Engineer: The target is a coagulation factor VIII-like protein from Amniota, possibly a single domain of it.
Target sequence: CSMPLGMESKSILNEQITASSWVDNVFATWSPFLARLNLKGRINAWRPEVDSTAEWLQVNFKKIVRVTGLITQGAKSAFTHMFVKEFSLSTSIDGQNWTSVLQHGEKQVFQGNHDYFQPVMNFLDVPFFAKYLRIHPLKWNKHIALRMEVLGCDNEQTDS
Starting binder, an 86-residue minibinder: MIILKEPGEVLILYKDGKQFFADYEYDGVKFRLHFDKDGNFYLYKRGVLVLKSKDIRKVVKEAEKQNDKLVSVLAEFVEYIKKNKN

The predicted pose of the binder on its target:
């Protein structure tokens, strides 16, 4: 299963999308709920207040879902091309205890974007079940700016 | 002096003494932002003064009315001033 879970369509509501921080000044507010794939506009992505590896964006699916992939996209402000080059993922069932997505027993580093506009798709080697997903930028161009879509399907728990 | 070009738009950021300028052209329409030694911002459209103000919020509102992209250009201009004022 690799259906969009609702970032672009907005079936994932604004209040379900949160972050460690975001830019909010007289020129622009780069709110977490703007991190929606293909969003248009002058201000059309999430940007954390500070560009650091301690920042994260979180999606609360409100139920356990099967996650199979992620699509990421950058953004542009004036003449500044901003995008996440590498990132890691963490998941949670309860919103309190977080598990890093691993590859070969180590935290997986996903290859992200190469420009501000083209989506880049990452499929997971092993799908995971999560109620919450965090994306953790590791490397970026100019600034962290993120639009995204989560791929997967609803969790069918009848046999579990 | 910083010159930034993309298809259909050009931004030139420069300083003259204690005064700062941003010349921005989009789709044939020319804008100028000017910041003087006393802290006044000036916005010109096609060479005509549109607004003079020390209040950045008023400048942002006027820029948005003229051209949405101009708000982002104003942000770049302010950063340029901050980096080159000292």
């Amino acid at each position: 299963c690799s259906m969009p879970l609702g970032m672009e369509s907005k079936s994932i509501l604004n209040e379900q999308i949160t972050a460690s921080s975001w830019v909010d000044n007289v020129f622009a507010t780069w709110s977490p709920f703007l991190a929606r794939l293909n969003l248009k506009g002058r201000i059309n992505a999430w940007r954390p207040e500070v560009d650091s590896t301690a920042e994260w964006l979180q999606v609360n699916f409100k139920k356990i879902v099967r996650v199979t992939g992620l699509i990421t996209q950058g953004a542009k402000s004036a003449f500044t091309h901003m995008f996440v080059k590498e990132f890691s993922l963490s998941t949670s069932i309860d919103g309190q205890n977080w598990t890093s997505v691993l590859q070969h027993g180590e935290k997986q580093v996903f290859q992200g974007n190469h420009d501000y506009f083209q989506p880049v798709m990452n499929f997971l080697d092993v799908p995971f079940f999560a109620k919450y997903l965090r994306i953790h930028p590791l490397k970026w161009n100019k600034h962290i700016a993120l639009r995204m879509e989560v791929l997967g399907c609803d969790n069918e728990q009848t046999d579990s | 002096m910083i010159i930034l070009k993309e298809p259909g738009e050009v931004l030139i950021l420069y300083k003259d003494g204690k005064q700062f300028f941003a010349d921005y052209e989009y789709d044939g329409v020319k804008f100028r932002l000017h910041f003087d030694k006393d802290g006044n911002f000036y916005l010109y459209k096609r060479g005509v003064l549109v607004l003079k103000s020390k209040d950045i919020r008023k400048v942002v509102k006027e820029a948005e009315k003229q051209n949405d992209k101009l708000v982002s250009v104003l942000a770049e201009f302010v950063e340029y001033i901050k980096k080159n004022k000292n």
Where does it sit?

Analyst: On target loop residues V26, F27, R42, A78 and F79, and strand residues K76, S77, T80 and H81. The binder's strands gather around F79, and its helices around F27. Every structure and change in binding here is computed, not measured.

Engineer: The first variant has I56->M, D68->E and L74->Y. Helix residues I56 and L74 pack on target F27, while D68 salt-bridges target R42. Is it predicted to hold on as well as before?

Analyst: No, far less well, with no reliable pose. The larger side chains may crowd F27, but no single mutation can be blamed.

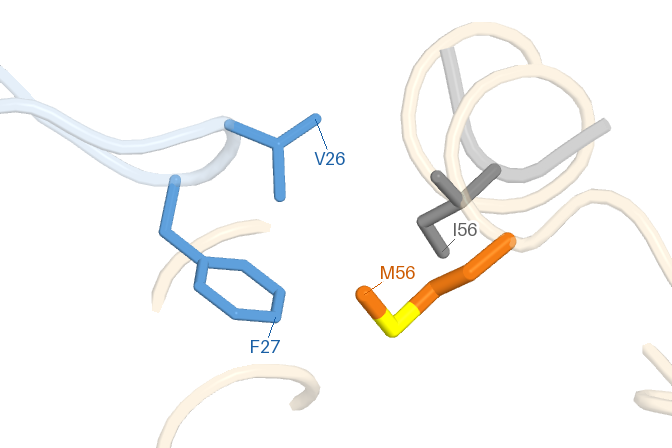
I56->M beside target V26 and F27, with the old side chain gray, the new one orange and target residues blue. Here and below, any dashes link polar atoms that lie close in one sampled model; the discussion ignores those that don't recur across predictions.

Engineer: In the strands, K5 grazes target F79 and L11 packs against it. Helix residue E76 touches target A78 and hydrogen-bonds to T80. Rate K5->Q, L11->I and E76->A for predicted affinity.

Analyst: Strongly negative, most likely. The binder's placement becomes uncertain. Alanine cannot make that side-chain hydrogen bond, and isoleucine's branching may fit F79 poorly.

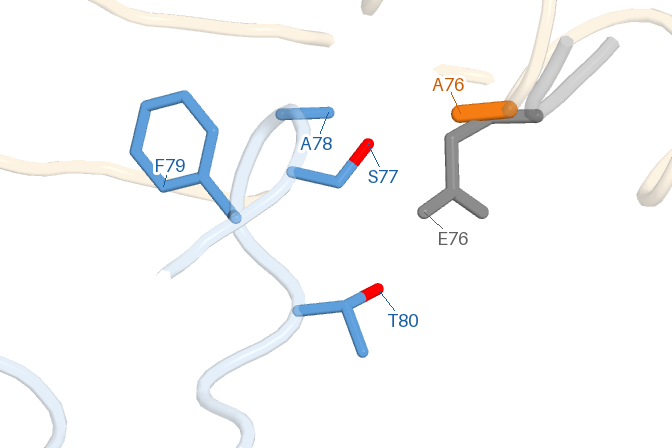
E76->A near target S77, A78, F79 and T80.

Engineer: R57, in the first helix, rests on target V26, and S72, in the second, on target A78. What do R57->I and S72->D do to the complex's modelled strength?

Analyst: Nothing notable, so neither is kept. D72 salt-bridges target R42, but I57 hardly reaches V26 and binder E76 leaves A78. Gains and losses may cancel.

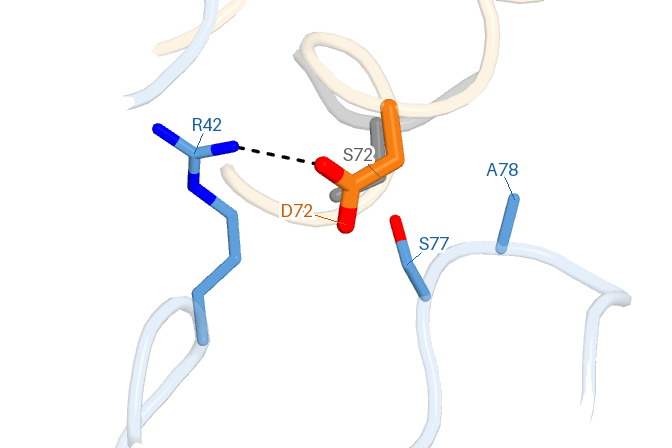
S72->D with target R42, S77 and A78.

Engineer: Next are V10->K and Y26->I in the binder's strands. V10 only brushes target F79, and Y26 has no stable target contact. Is the prediction better, worse or the same?

Analyst: Better, and this becomes the running best. K10 still only brushes F79 and I26 makes no stable contact, so the contacts don't explain the gain.

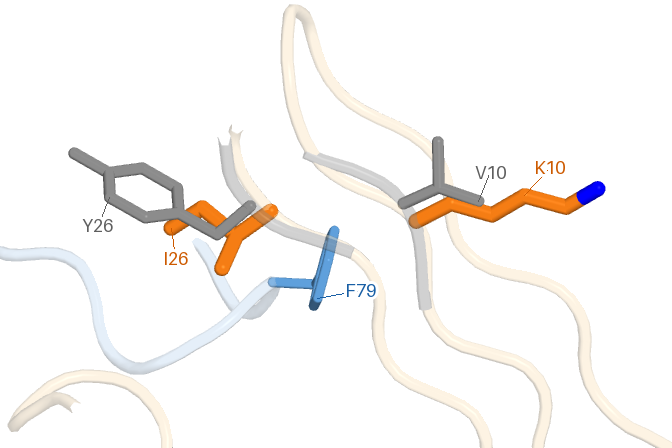
V10->K and Y26->I, with target F79.

Engineer: Now L11->Q, L74->V and V78->A. L11 lies against target F79, and the other two against target F27. Is this variant expected to hold on as well?

Analyst: No, much less well, and it finds no dependable pose. A polar glutamine and two smaller side chains probably strip hydrophobic cover from both rings.

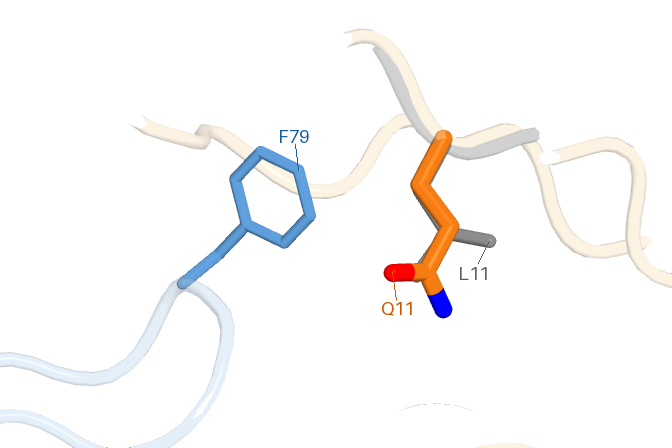
L11->Q by target F79, overlaid on the earlier design's pose.

Engineer: Strand residues L4 and E9 pack on target F79, and K10 skims it. Rate L4->R, E9->D and K10->D for predicted affinity.

Analyst: Very negative, most likely. The F79 contacts persist, but binder E76 loses its hydrogen bond to target T80. Arginine may suit the ring less than leucine, and aspartates tend to destabilize strands.

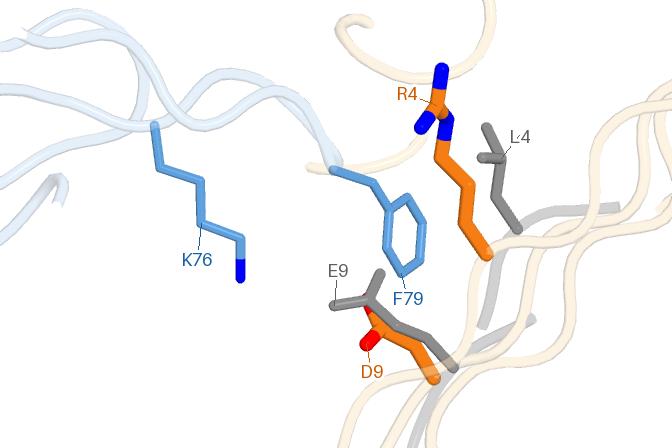
E9->D and L4->R near target K76 and F79.

Engineer: L4, E6 and E9 all touch target F79, and E6 also salt-bridges target K76 and hydrogen-bonds to H81. Binder E76 bonds to target T80. What do L4->F, E6->L, E9->V and E76->K do to modelled strength?

Analyst: They weaken it greatly, leaving no trustworthy pose. Removing three glutamates and adding a lysine probably sits badly with the target's positive K76.

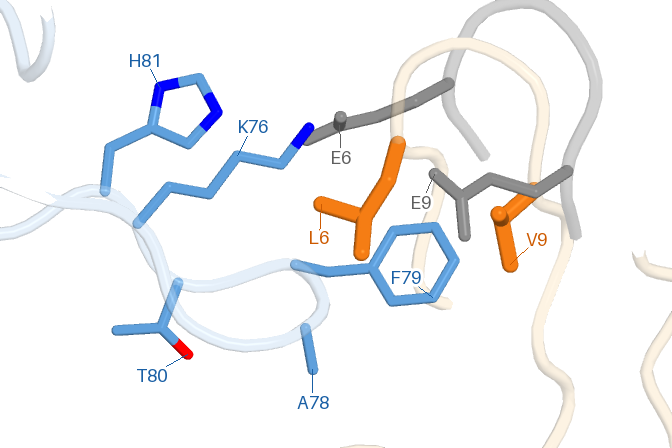
E6->L and E9->V near target K76, F79 and H81, overlaid on the earlier design's pose.

Engineer: Q19 and F21, on the third strand, have no lasting target contact. How are Q19->Y and F21->Y predicted to compare with the running best?

Analyst: About the same, and they aren't carried forward. Neither tyrosine engages the target, which probably explains it.

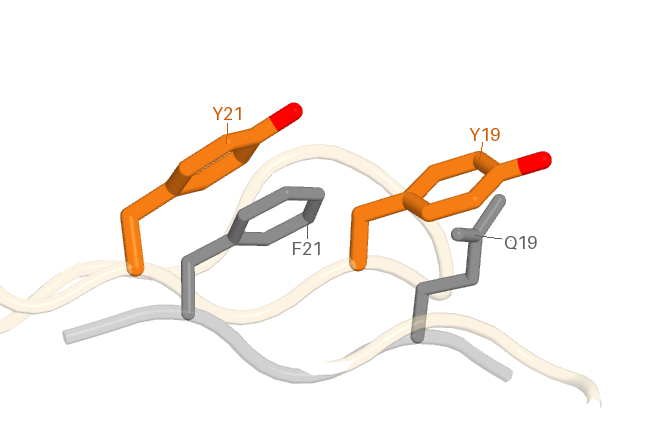
Q19->Y and F21->Y, with no target residue close enough to draw.

Engineer: Take E6->R, I56->Y, D68->T and E76->Q. The old residues contact the target at K76, F79 and H81 for E6, F27 for I56, R42 for D68, and A78 and T80 for E76. Does the modelled hold survive?

Analyst: No, it is far weaker, and the pose is unresolved. R6 could repel target K76, and tyrosine could crowd F27, though the effects can't be separated.

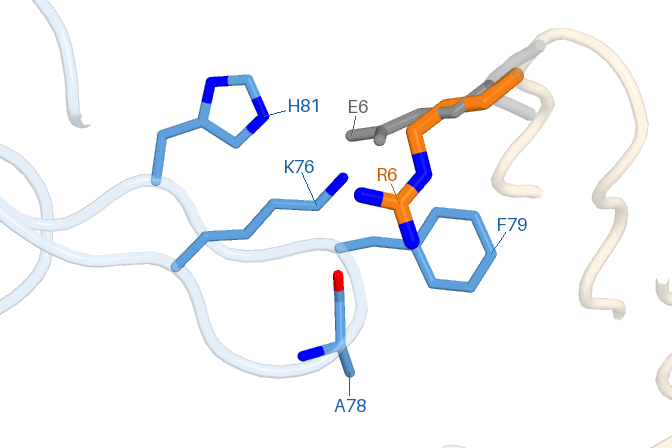
E6->R near target K76, F79 and H81, overlaid on the earlier design's pose.

Engineer: E9 leans on target F79, and helix residue V71 on both target F27 and R42. Rate E9->V with V71->M for predicted affinity.

Analyst: Heavily negative, most likely, with no credible placement. Methionine may be too long for that space, or losing an acid near target K76 may be the cost.

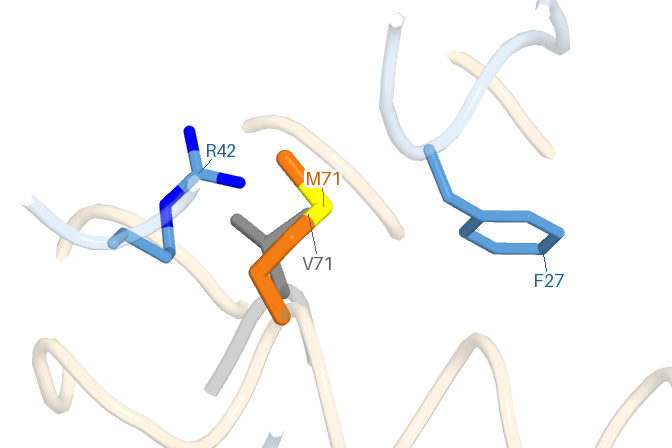
V71->M beside target F27 and R42.

Engineer: Then E6->Y, R57->K, V71->L and S72->L. On the target, E6 meets K76, F79 and H81, R57 now just grazes V26, V71 meets F27 and R42, and S72 meets A78. What happens to computed strength?

Analyst: It drops sharply, and no firm pose emerges. Tyrosine cannot supply E6's salt bridge, and position 71 again grows, so either could be responsible.

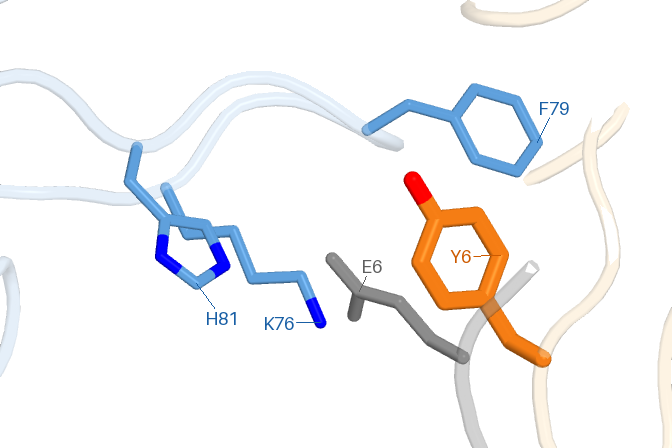
E6->Y with target K76, F79 and H81.

Engineer: L4 packs on target F79, while R57 and helix residue V73 lightly touch target V26 and A78, respectively. Is the variant with L4->F, R57->L and V73->M predicted better, worse or the same?

Analyst: Far worse. Yet F4 keeps F79, L57 packs on V26 and M73 still skims A78. Binder S72 even gains target R42, and binder E76 bonds to T80's backbone. The contacts don't account for the loss.

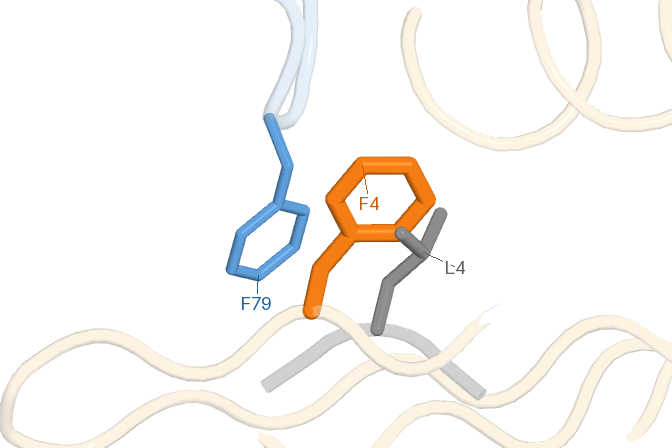
L4->F against target F79.

Engineer: Neither F35, in a strand, nor K85, in a loop, touches the target steadily. With F35->Y and K85->R, is the binder expected to hold on as well?

Analyst: Yes, about as well, and the running best stands. Both conservative replacements stay off the interface, though binder I56 picks up target V26.

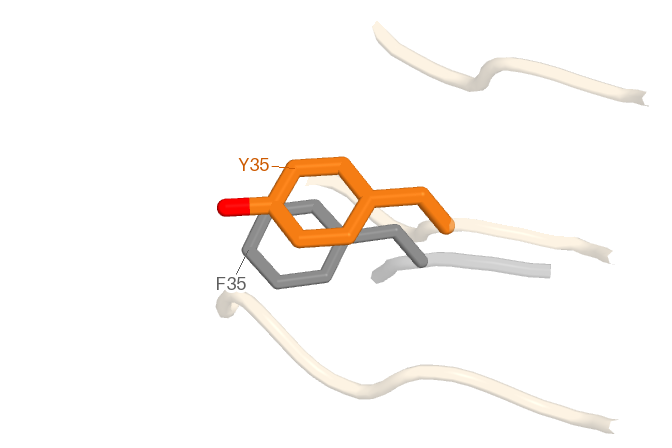
F35->Y, with no target residue near enough to show.

Engineer: Consider L4->F, D68->E, K69->Q and V73->I. L4 sits on target F79 and D68 on target R42. K69 has no regular contact, and V73 brushes target A78. Rate them for predicted affinity.

Analyst: Positive, most likely, and all four enter the running best. F4 stays on F79, and I73 now joins it. E68's backbone hydrogen-bonds to R42, which Q69 grazes. Fuller packing around F79 may help, but L4->F and D68->E also appear in much weaker variants, so credit goes to the combination.

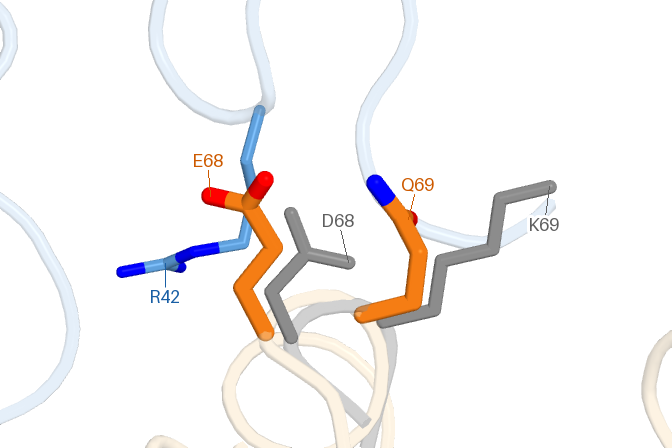
D68->E and K69->Q beside target R42.

Engineer: K5 and K10 skim target F79, while S72 now hydrogen-bonds to target R42 and packs on A78. What do K5->S, K10->E and S72->D do to modelled strength?

Analyst: They strengthen it, giving a new running best. S5 and E10 still only skim F79. D72 keeps A78 and salt-bridges R42, though E68 loses its backbone bond. A more negative binder may suit target R42 and K76. S72->D brought no net gain alongside R57->I, so the bridge alone may not explain this.

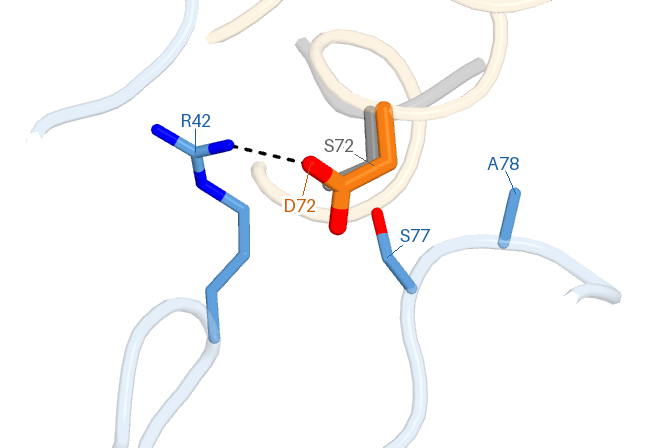
S72->D near target R42, S77 and A78.

Engineer: Now S5->N, E6->D, E68->K and L74->A. S5 brushes target F79, E6 engages target K76, F79 and H81, and E68 and L74 rest on target R42 and F27, respectively. Is the prediction better, worse or the same?

Analyst: Much worse, without a convincing pose. Aspartate may fall short of E6's partners, lysine may repel R42, and alanine probably leaves F27 less covered.

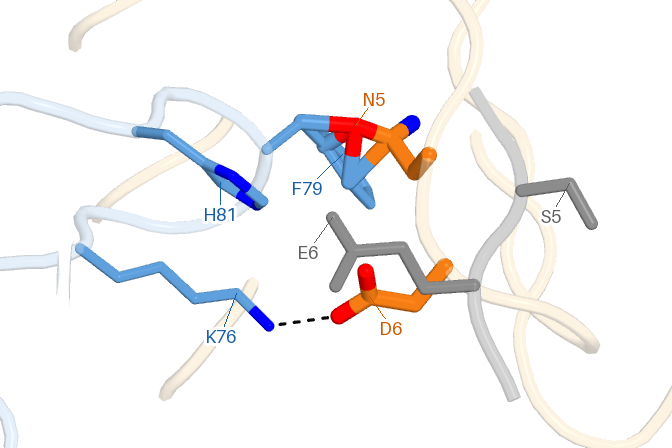
E6->D and S5->N near target K76, F79 and H81.

Engineer: I56 packs on target F27, D72 salt-bridges target R42 and touches A78, and I73 packs on target F79. With I56->L, D72->W and I73->Y, is the binder predicted to hold on as well?

Analyst: No, far less well. L56 adds target V26, Y73 adds A78, and W72 spreads onto target A28, W30, I43 and S77. Binder E64 now bridges R42, but D72's bridge is gone, binder Y24 leaves F79, and binder E76 loses its T80 bond. The bulky rings may shift the fit.

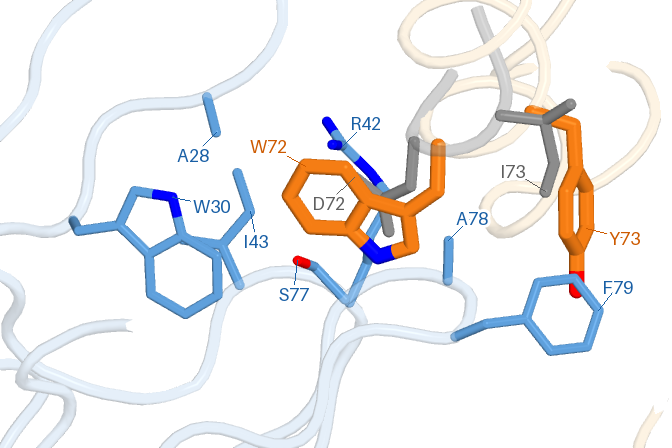
D72->W and I73->Y among target A28, W30, R42, I43, S77, A78 and F79.

Engineer: Which design is best overall?

Analyst: The one carrying L4->F, K5->S, V10->E, Y26->I, D68->E, K69->Q, S72->D and V73->I. It is predicted to bind far better than the start, with a confidently modelled interface.
Final sequence: MIIFSEPGEELILYKDGKQFFADYEIDGVKFRLHFDKDGNFYLYKRGVLVLKSKDIRKVVKEAEKQNEQLVDILAEFVEYIKKNKN

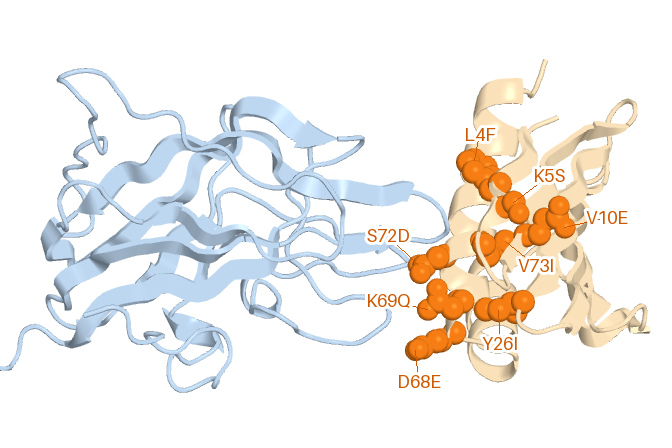
The final complex, with the target pale blue, the binder pale orange and side chains that differ from the start as orange spheres.

Engineer: So what does this target want from a binder?

Analyst: The predictions favor hydrophobic cover for two target phenylalanines: binder F4, L11, Y24 and I73 around F79, and binder I56, V60, V71, L74, A75 and V78 around F27. They also favor acids alongside, with binder E6 and E9 pairing with target K76, E6 bonding to H81, E68 and D72 at R42, and binder E76 bonding to T80.

They argue against resizing the side chains around F27, putting positive charge opposite target K76 or R42, and adding large rings at 72 and 73 just to touch more surface. Every variant that changes binder E6, L11, V71, L74 or E76 is predicted to be far weaker, though always with other mutations present, so each individual role remains an inference.